Researcher: The target is a 3-hydroxyacyl-CoA dehydrogenase C-terminal domain-containing protein from Obtectomera.

Target sequence: MYPNYEKNGDASAKDIDVAMKLGAGIPMGPLELADFTGLDTKQAILNVMLQTTGDPVFKPIPLLDKMVKEGKYGRKTGEGIYNY

Starting minibinder: SLSLKQRIIDGEYSNNIMLYVYSLFREGDDPEIKKEALEQIKLLADGLSDEMVRKLKKVAEMLLEKYKNDPKKKKILEEVIKIFEERIKKGEQ

Modeller: Nothing here is measured in a lab; every structure and outcome comes from prediction.

Researcher: Take Asn15→Asp/Lys58→Leu in the binder. Asn15 rests against target Pro30 and hydrogen-bonds to target Lys42, while Lys58 has no regular partner.

Modeller: The variant is disfavored by the calculation, so the starting design remains the parent. The model cannot place it reliably, leaving no contacts to explain the result. Aspartate might seem a natural partner for lysine, but either mutation could be responsible.

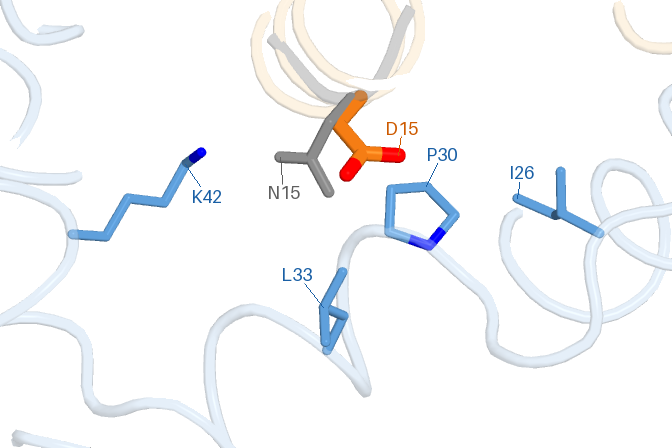
Asn15→Asp overlaid on the parent's pose near target Pro30 and Lys42, with the old side chain gray, the new one orange and target residues blue. Dashes in these pictures mark polar contacts in a single prediction; only those that persist from model to model count as bonds in the text.

Researcher: What about Leu43→Gln/Lys66→Glu? Binder Leu43 grazes target Pro56 and Val57, and binder Lys66 forms a salt bridge with target Asp15.

Modeller: The prediction is about level, and the parent stays. The binder shifts: Glu66 has no lasting contact, Gln43 skims target Ala24, Gly25 and Ile26, and binder Ile8 and Val59 reach target Tyr2 and Met49, respectively. Those gains may offset the lost bridge.

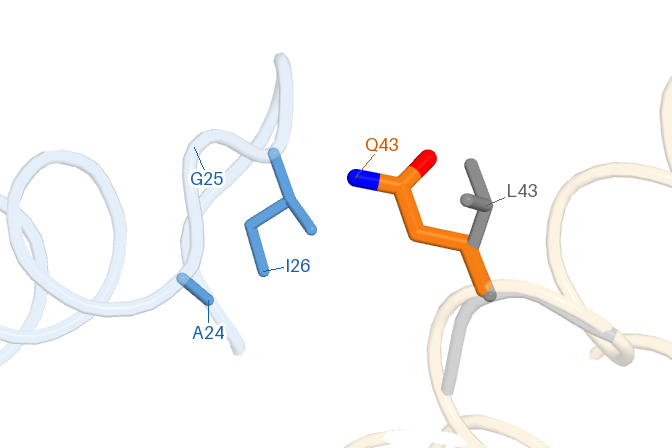
Leu43→Gln near target Ala24, Gly25 and Ile26, with the parent overlaid on the variant's pose.

Researcher: And Val59→Ser/Leu63→Arg, in the binder's third helix? Val59 lies against target Ala19, Met20 and Gly23, and Leu63 against target Asp15, Ile16 and Ala19.

Modeller: This comes out far ahead in the prediction and becomes the parent. Ser59 hydrogen-bonds to the backbone of target Ala19, and Arg63 leans on the same residue. In the first helix, binder Asn16 gains target Ile61, and binder Leu19 gains Ile61 and Leu64. The binder may be seating better overall, though this pair alone cannot show which mutation helps.

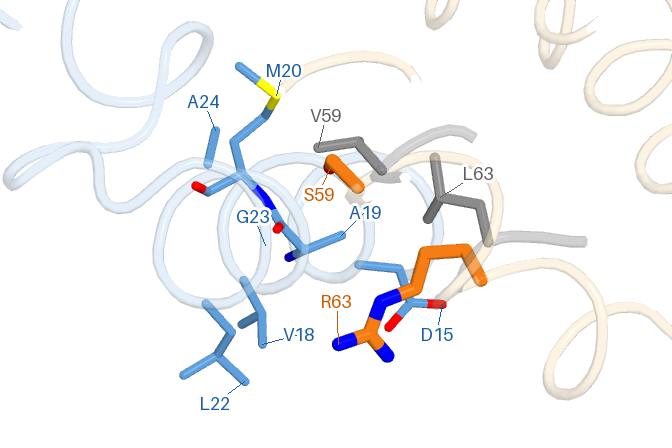
Val59→Ser/Leu63→Arg beside target Asp15, Ala19, Met20 and Gly23.

Researcher: How does Leu44→Ala fare? That leucine, in the binder's second helix, touches target Val57.

Modeller: It makes no real difference to the calculation and is not kept. Ala44 hardly reaches Val57, and binder Gln40 stops lying against target Lys59. This hydrophobic contact with the target's loop seems to contribute little.

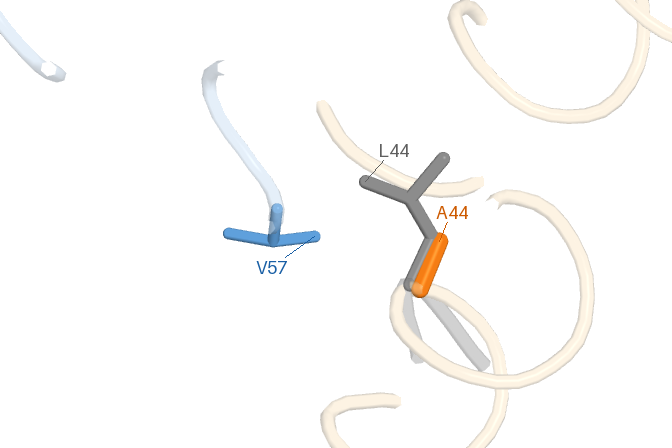
Leu44→Ala next to target Val57.

Researcher: Consider Arg26→Phe/Met62→Val. Binder Arg26 contacts target Leu63 and sits near the like charge of target Lys66. Binder Met62 just brushes target Leu22 and Gly23.

Modeller: The calculation strongly disfavors it, and both are dropped. Phe26 meets target Ser12 instead, Val62 finds no stable partner, and binder Leu19 loses target Leu64. Relieving the charge repulsion may not make up for the lost packing, but the two mutations cannot be separated.

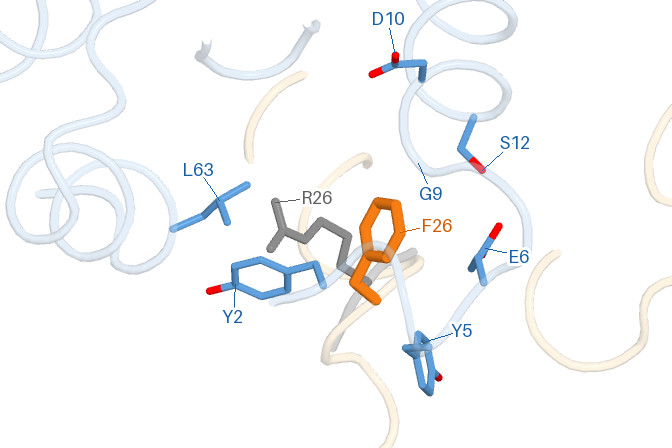
Arg26→Phe among target Gly9, Asp10, Ser12 and Leu63.

Researcher: What happens with Ser59→Val? The binder's serine currently hydrogen-bonds to the backbone of target Ala19.

Modeller: The variant is favored by the calculation and takes over as parent. Val59 again covers target Ala19, Met20 and Gly23, while binder Leu19 gains target Ala34 and binder Glu27 settles against target Lys66. This nonpolar patch probably prefers a hydrophobic cover to a hydrogen bond.

Only Leu63→Arg now separates the parent from the start, so it earns the credit for the earlier gain. Arginine may suit the neighborhood of the acidic target Asp15, although no salt bridge between them appears.

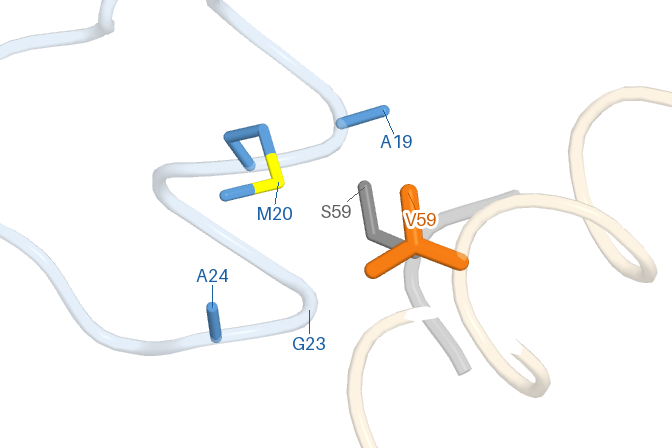
Ser59→Val against target Ala19, Met20, Gly23 and Ala24.

Researcher: Next is Ser23→Val, in the binder's first helix, where the serine touches target Leu63.

Modeller: It falls far behind in the prediction, so serine stays. Val23 still touches Leu63, but binder Leu19, Tyr20 and Glu27 lose their packing with target Ala34, Pro62 and Lys66, respectively. A branched side chain may be too bulky here and disturb how the helix sits.

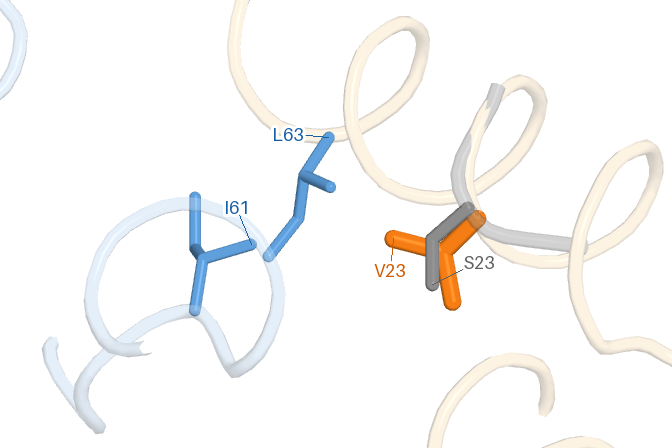
Ser23→Val near target Ile61 and Leu63.

Researcher: And Tyr67→Lys? The binder's tyrosine lies against target Asp15 and hydrogen-bonds to it.

Modeller: The calculation disfavors this one, and the parent is unchanged. Lys67 does form a salt bridge with Asp15, and binder Glu12 forms another with target Lys42. However, binder Leu19 slips off target Ala34, and binder Glu27 no longer nestles against target Lys66. Exposed charge pairs may be a poor trade for that fit.

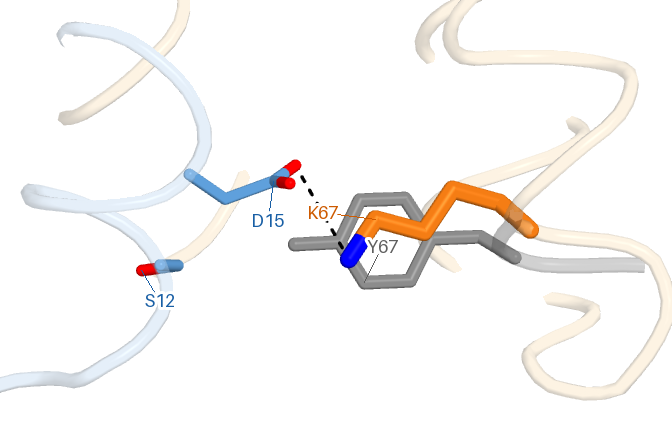
Tyr67→Lys beside target Ser12 and Asp15.

Researcher: What does Tyr13→Glu do? This binder ring rests on target Val57 and Phe58.

Modeller: It comes out roughly even and is not adopted. Glu13 keeps Val57 but loses Phe58, while binder Leu43 picks up Val57. An aromatic ring appears unnecessary at this spot.

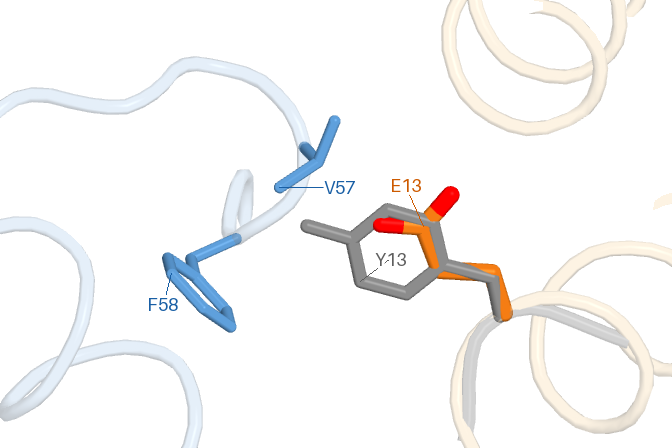
Tyr13→Glu by target Val57 and Phe58.

Researcher: How about Tyr20→Met? Binder Tyr20 sits against target Ile61 and Pro62.

Modeller: That is heavily disfavored by the calculation, and tyrosine remains. The binder docks differently, with Met20 against target Leu33. A broad, rigid ring on Ile61 and Pro62 probably helps set the orientation in a way flexible methionine cannot.

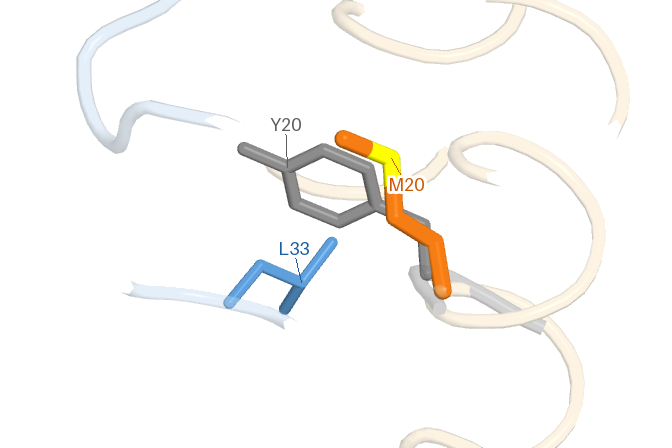
Tyr20→Met near target Leu33, with the parent overlaid on the variant's pose.

Researcher: Suppose Ser23→Val/Tyr67→Lys come together. In the parent, Ser23 contacts target Leu63 and Tyr67 engages target Asp15.

Modeller: Together they come out far behind in the prediction and are discarded. The binder takes another pose, where Val23 only skims target Thr37 and Lys67 has no consistent partner. Each is disfavored alone, and neither rescues the other.

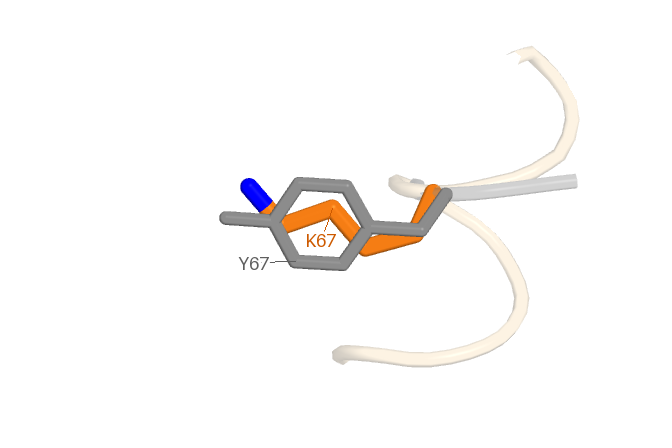
Tyr67→Lys with the parent overlaid on the variant's pose and no target residue near enough to draw.

Researcher: And Ser23→Val/Gly91→Ser? Binder Ser23 meets target Leu63, while Gly91, in the binder's fourth helix, has no regular target contact.

Modeller: The prediction puts it far behind, so the parent stands. Val23 keeps Leu63, and Ser91 stays unengaged. Binder Leu19 and Tyr20 again lose target Ala34 and Pro62, and binder Tyr22 loses its hydrogen bond to the backbone of target Gly9. The resemblance to Ser23→Val alone points to the valine.

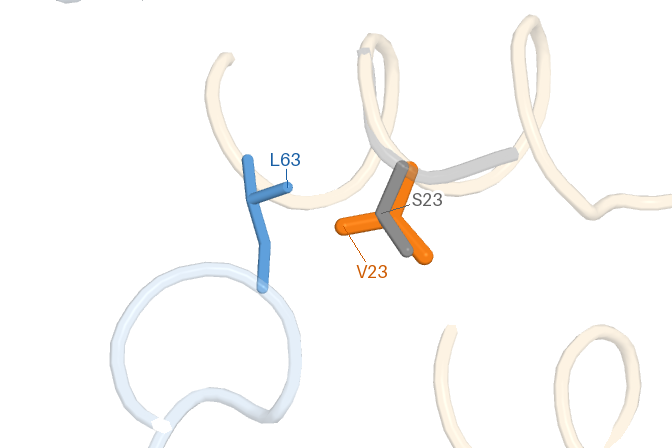
Ser23→Val next to target Leu63.

Researcher: Take Leu19→Met/Lys73→Leu. Binder Leu19 sits among target Leu31, Ala34, Lys42 and Ile61, and binder Lys73 grazes target Ser12.

Modeller: The calculation is essentially indifferent, and neither is carried forward. Met19 keeps Leu31 and Ile61, exchanging Ala34 and Lys42 for target Leu64 and Ile81. Leu73 makes no lasting contact, and binder Tyr22 and Glu27 lose some packing. Methionine seems able to adapt to this largely hydrophobic pocket.

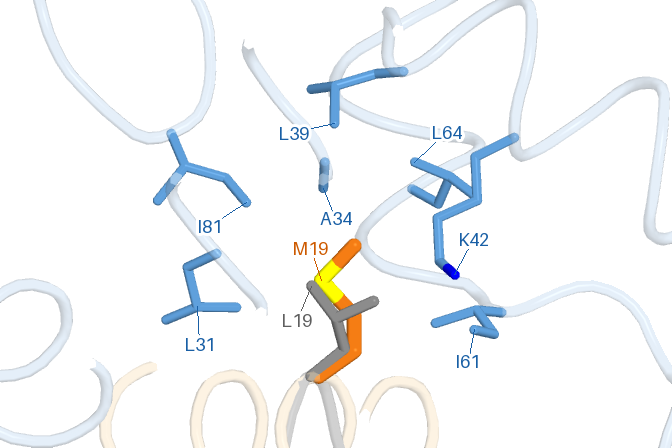
Leu19→Met among target Leu31, Ala34, Lys42, Ile61, Leu64 and Ile81.

Researcher: What of Val59→Ile/Tyr67→Asn? Binder Val59 covers target Ala19, Met20 and Gly23, and binder Tyr67 hydrogen-bonds to target Asp15.

Modeller: It finishes about level, leaving the parent in place. Ile59 covers the same patch, while Asn67 scarcely reaches Asp15. Binder Lys73 gains a hydrogen bond to target Ser12, and binder Tyr22 loses packing with target Gly9. Tyr67 therefore looks replaceable in this combination, so the earlier lysine's penalty may involve more than losing the ring.

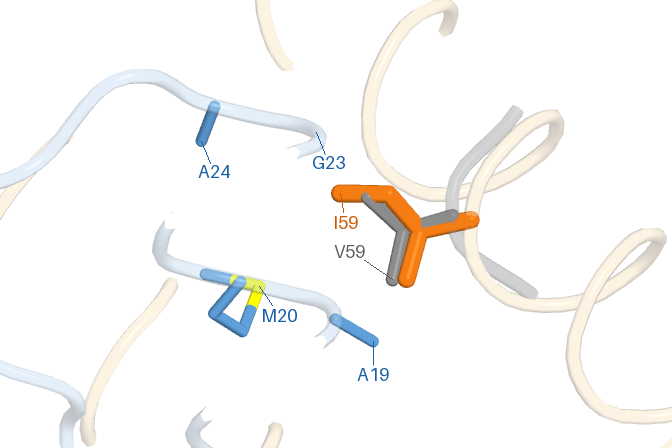
Val59→Ile against target Ala19, Met20, Gly23 and Ala24.

Researcher: Then Tyr13→Phe/Ile33→Gln? Binder Tyr13 rests on target Val57 and Phe58, and binder Ile33 lightly touches target Lys66.

Modeller: This pair is sharply disfavored by the calculation and is set aside. The pose shifts, carrying Phe13 to target Met20 and Ala24, and Gln33 has no stable partner. Binder Leu19, Glu27 and Gln40 all lose packing. Since glutamate is tolerated at 13, the missing hydroxyl is an unconvincing explanation. Phenylalanine may prefer another patch, or Ile33 may support the binder's fold; the contacts do not decide.

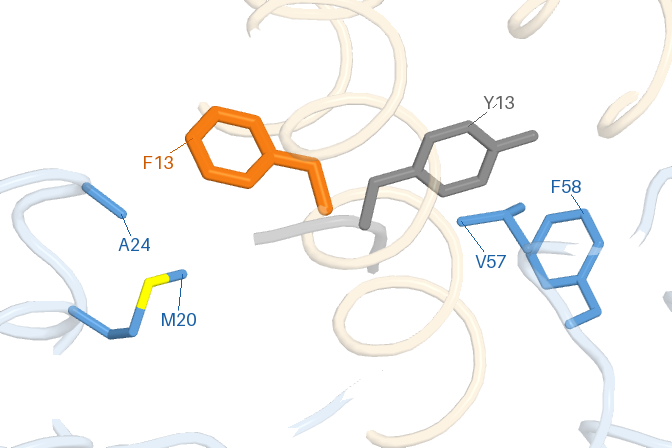
Tyr13→Phe with target Met20, Ala24, Val57 and Phe58.

Researcher: How does Leu19→Tyr/Leu44→Phe do? Binder Leu19 occupies the pocket of target Leu31, Ala34, Lys42 and Ile61, and binder Leu44 touches target Val57.

Modeller: It lands far behind in the prediction, and both leucines stay. The rings keep the same partners, but binder Asn16 loses target Ile61, and binder Tyr22 loses both its packing and its hydrogen bond with target Gly9. Extra bulk may wedge the first helix out of place, although neither ring is tested alone.

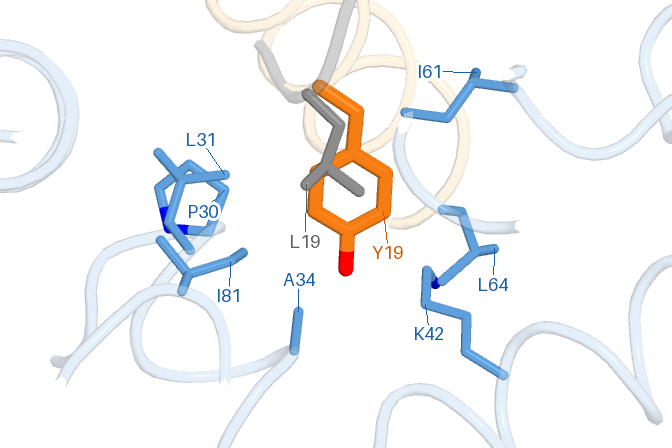
Leu19→Tyr among target Leu31, Ala34, Lys42 and Ile61.

Researcher: And Ser14→Pro/Leu19→Gly? Binder Ser14 brushes target Met20, and Leu19 fills that same pocket.

Modeller: The calculation strongly disfavors it, and the parent is retained. No dependable pose emerges, so any explanation rests on chemistry. Glycine would leave the pocket empty, and both proline and glycine tend to destabilize helices.

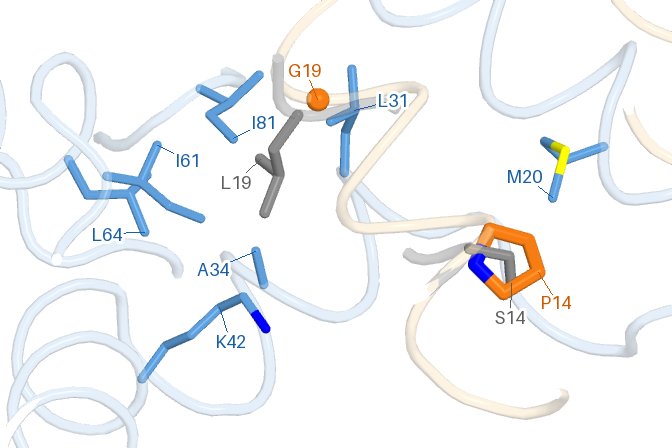
Ser14→Pro/Leu19→Gly overlaid on the parent's pose near target Met20, Leu31, Ala34 and Ile61.

Researcher: Which design is best overall?

Modeller: The starting binder with Leu63→Arg alone. It comes out far ahead of the start, with a confidently predicted interface, though whether it really binds is unknown.

Final sequence: SLSLKQRIIDGEYSNNIMLYVYSLFREGDDPEIKKEALEQIKLLADGLSDEMVRKLKKVAEMRLEKYKNDPKKKKILEEVIKIFEERIKKGEQ

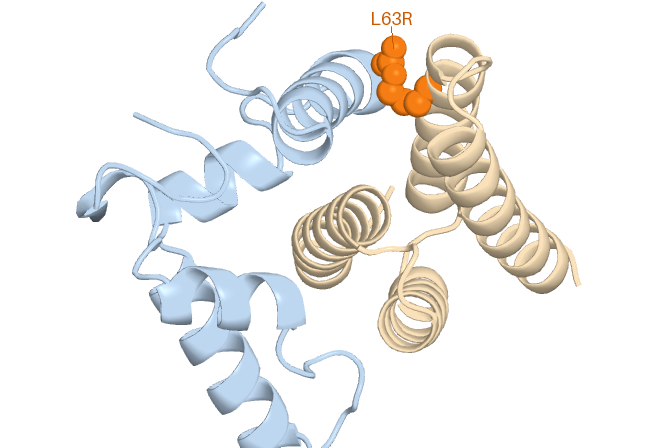
The whole final complex, with the target pale blue, the binder pale orange and the side chain that differs from the start as orange spheres.

Researcher: So what does this target want from a binder?

Modeller: The predictions favor a closely seated first helix. Binder position 19 suits leucine, or apparently methionine, in the pocket around target Leu31 and Ile61. Position 20 favors tyrosine against target Ile61 and Pro62, and position 23 a small serine beside target Leu63. Binder Met18 and Tyr22 also bear on the hydrophobic surface around target Ile16, though neither is varied.

In the third helix, they favor valine at 59, with isoleucine seemingly tolerated, over target Ala19, Met20 and Gly23, and arginine rather than leucine at 63. Binder Lys66 and Tyr67 meet target Asp15, but each can be replaced in some combination. Position 13 accepts glutamate, and 44 accepts alanine.

The predictions argue against valine at 23, methionine at 20, serine at 59 and lysine at 67. Less certainly, because they appear only in pairs, they also argue against tyrosine or glycine at 19 and proline in the first helix. An added salt bridge or hydrogen bond is not favored here when it comes at the expense of packing.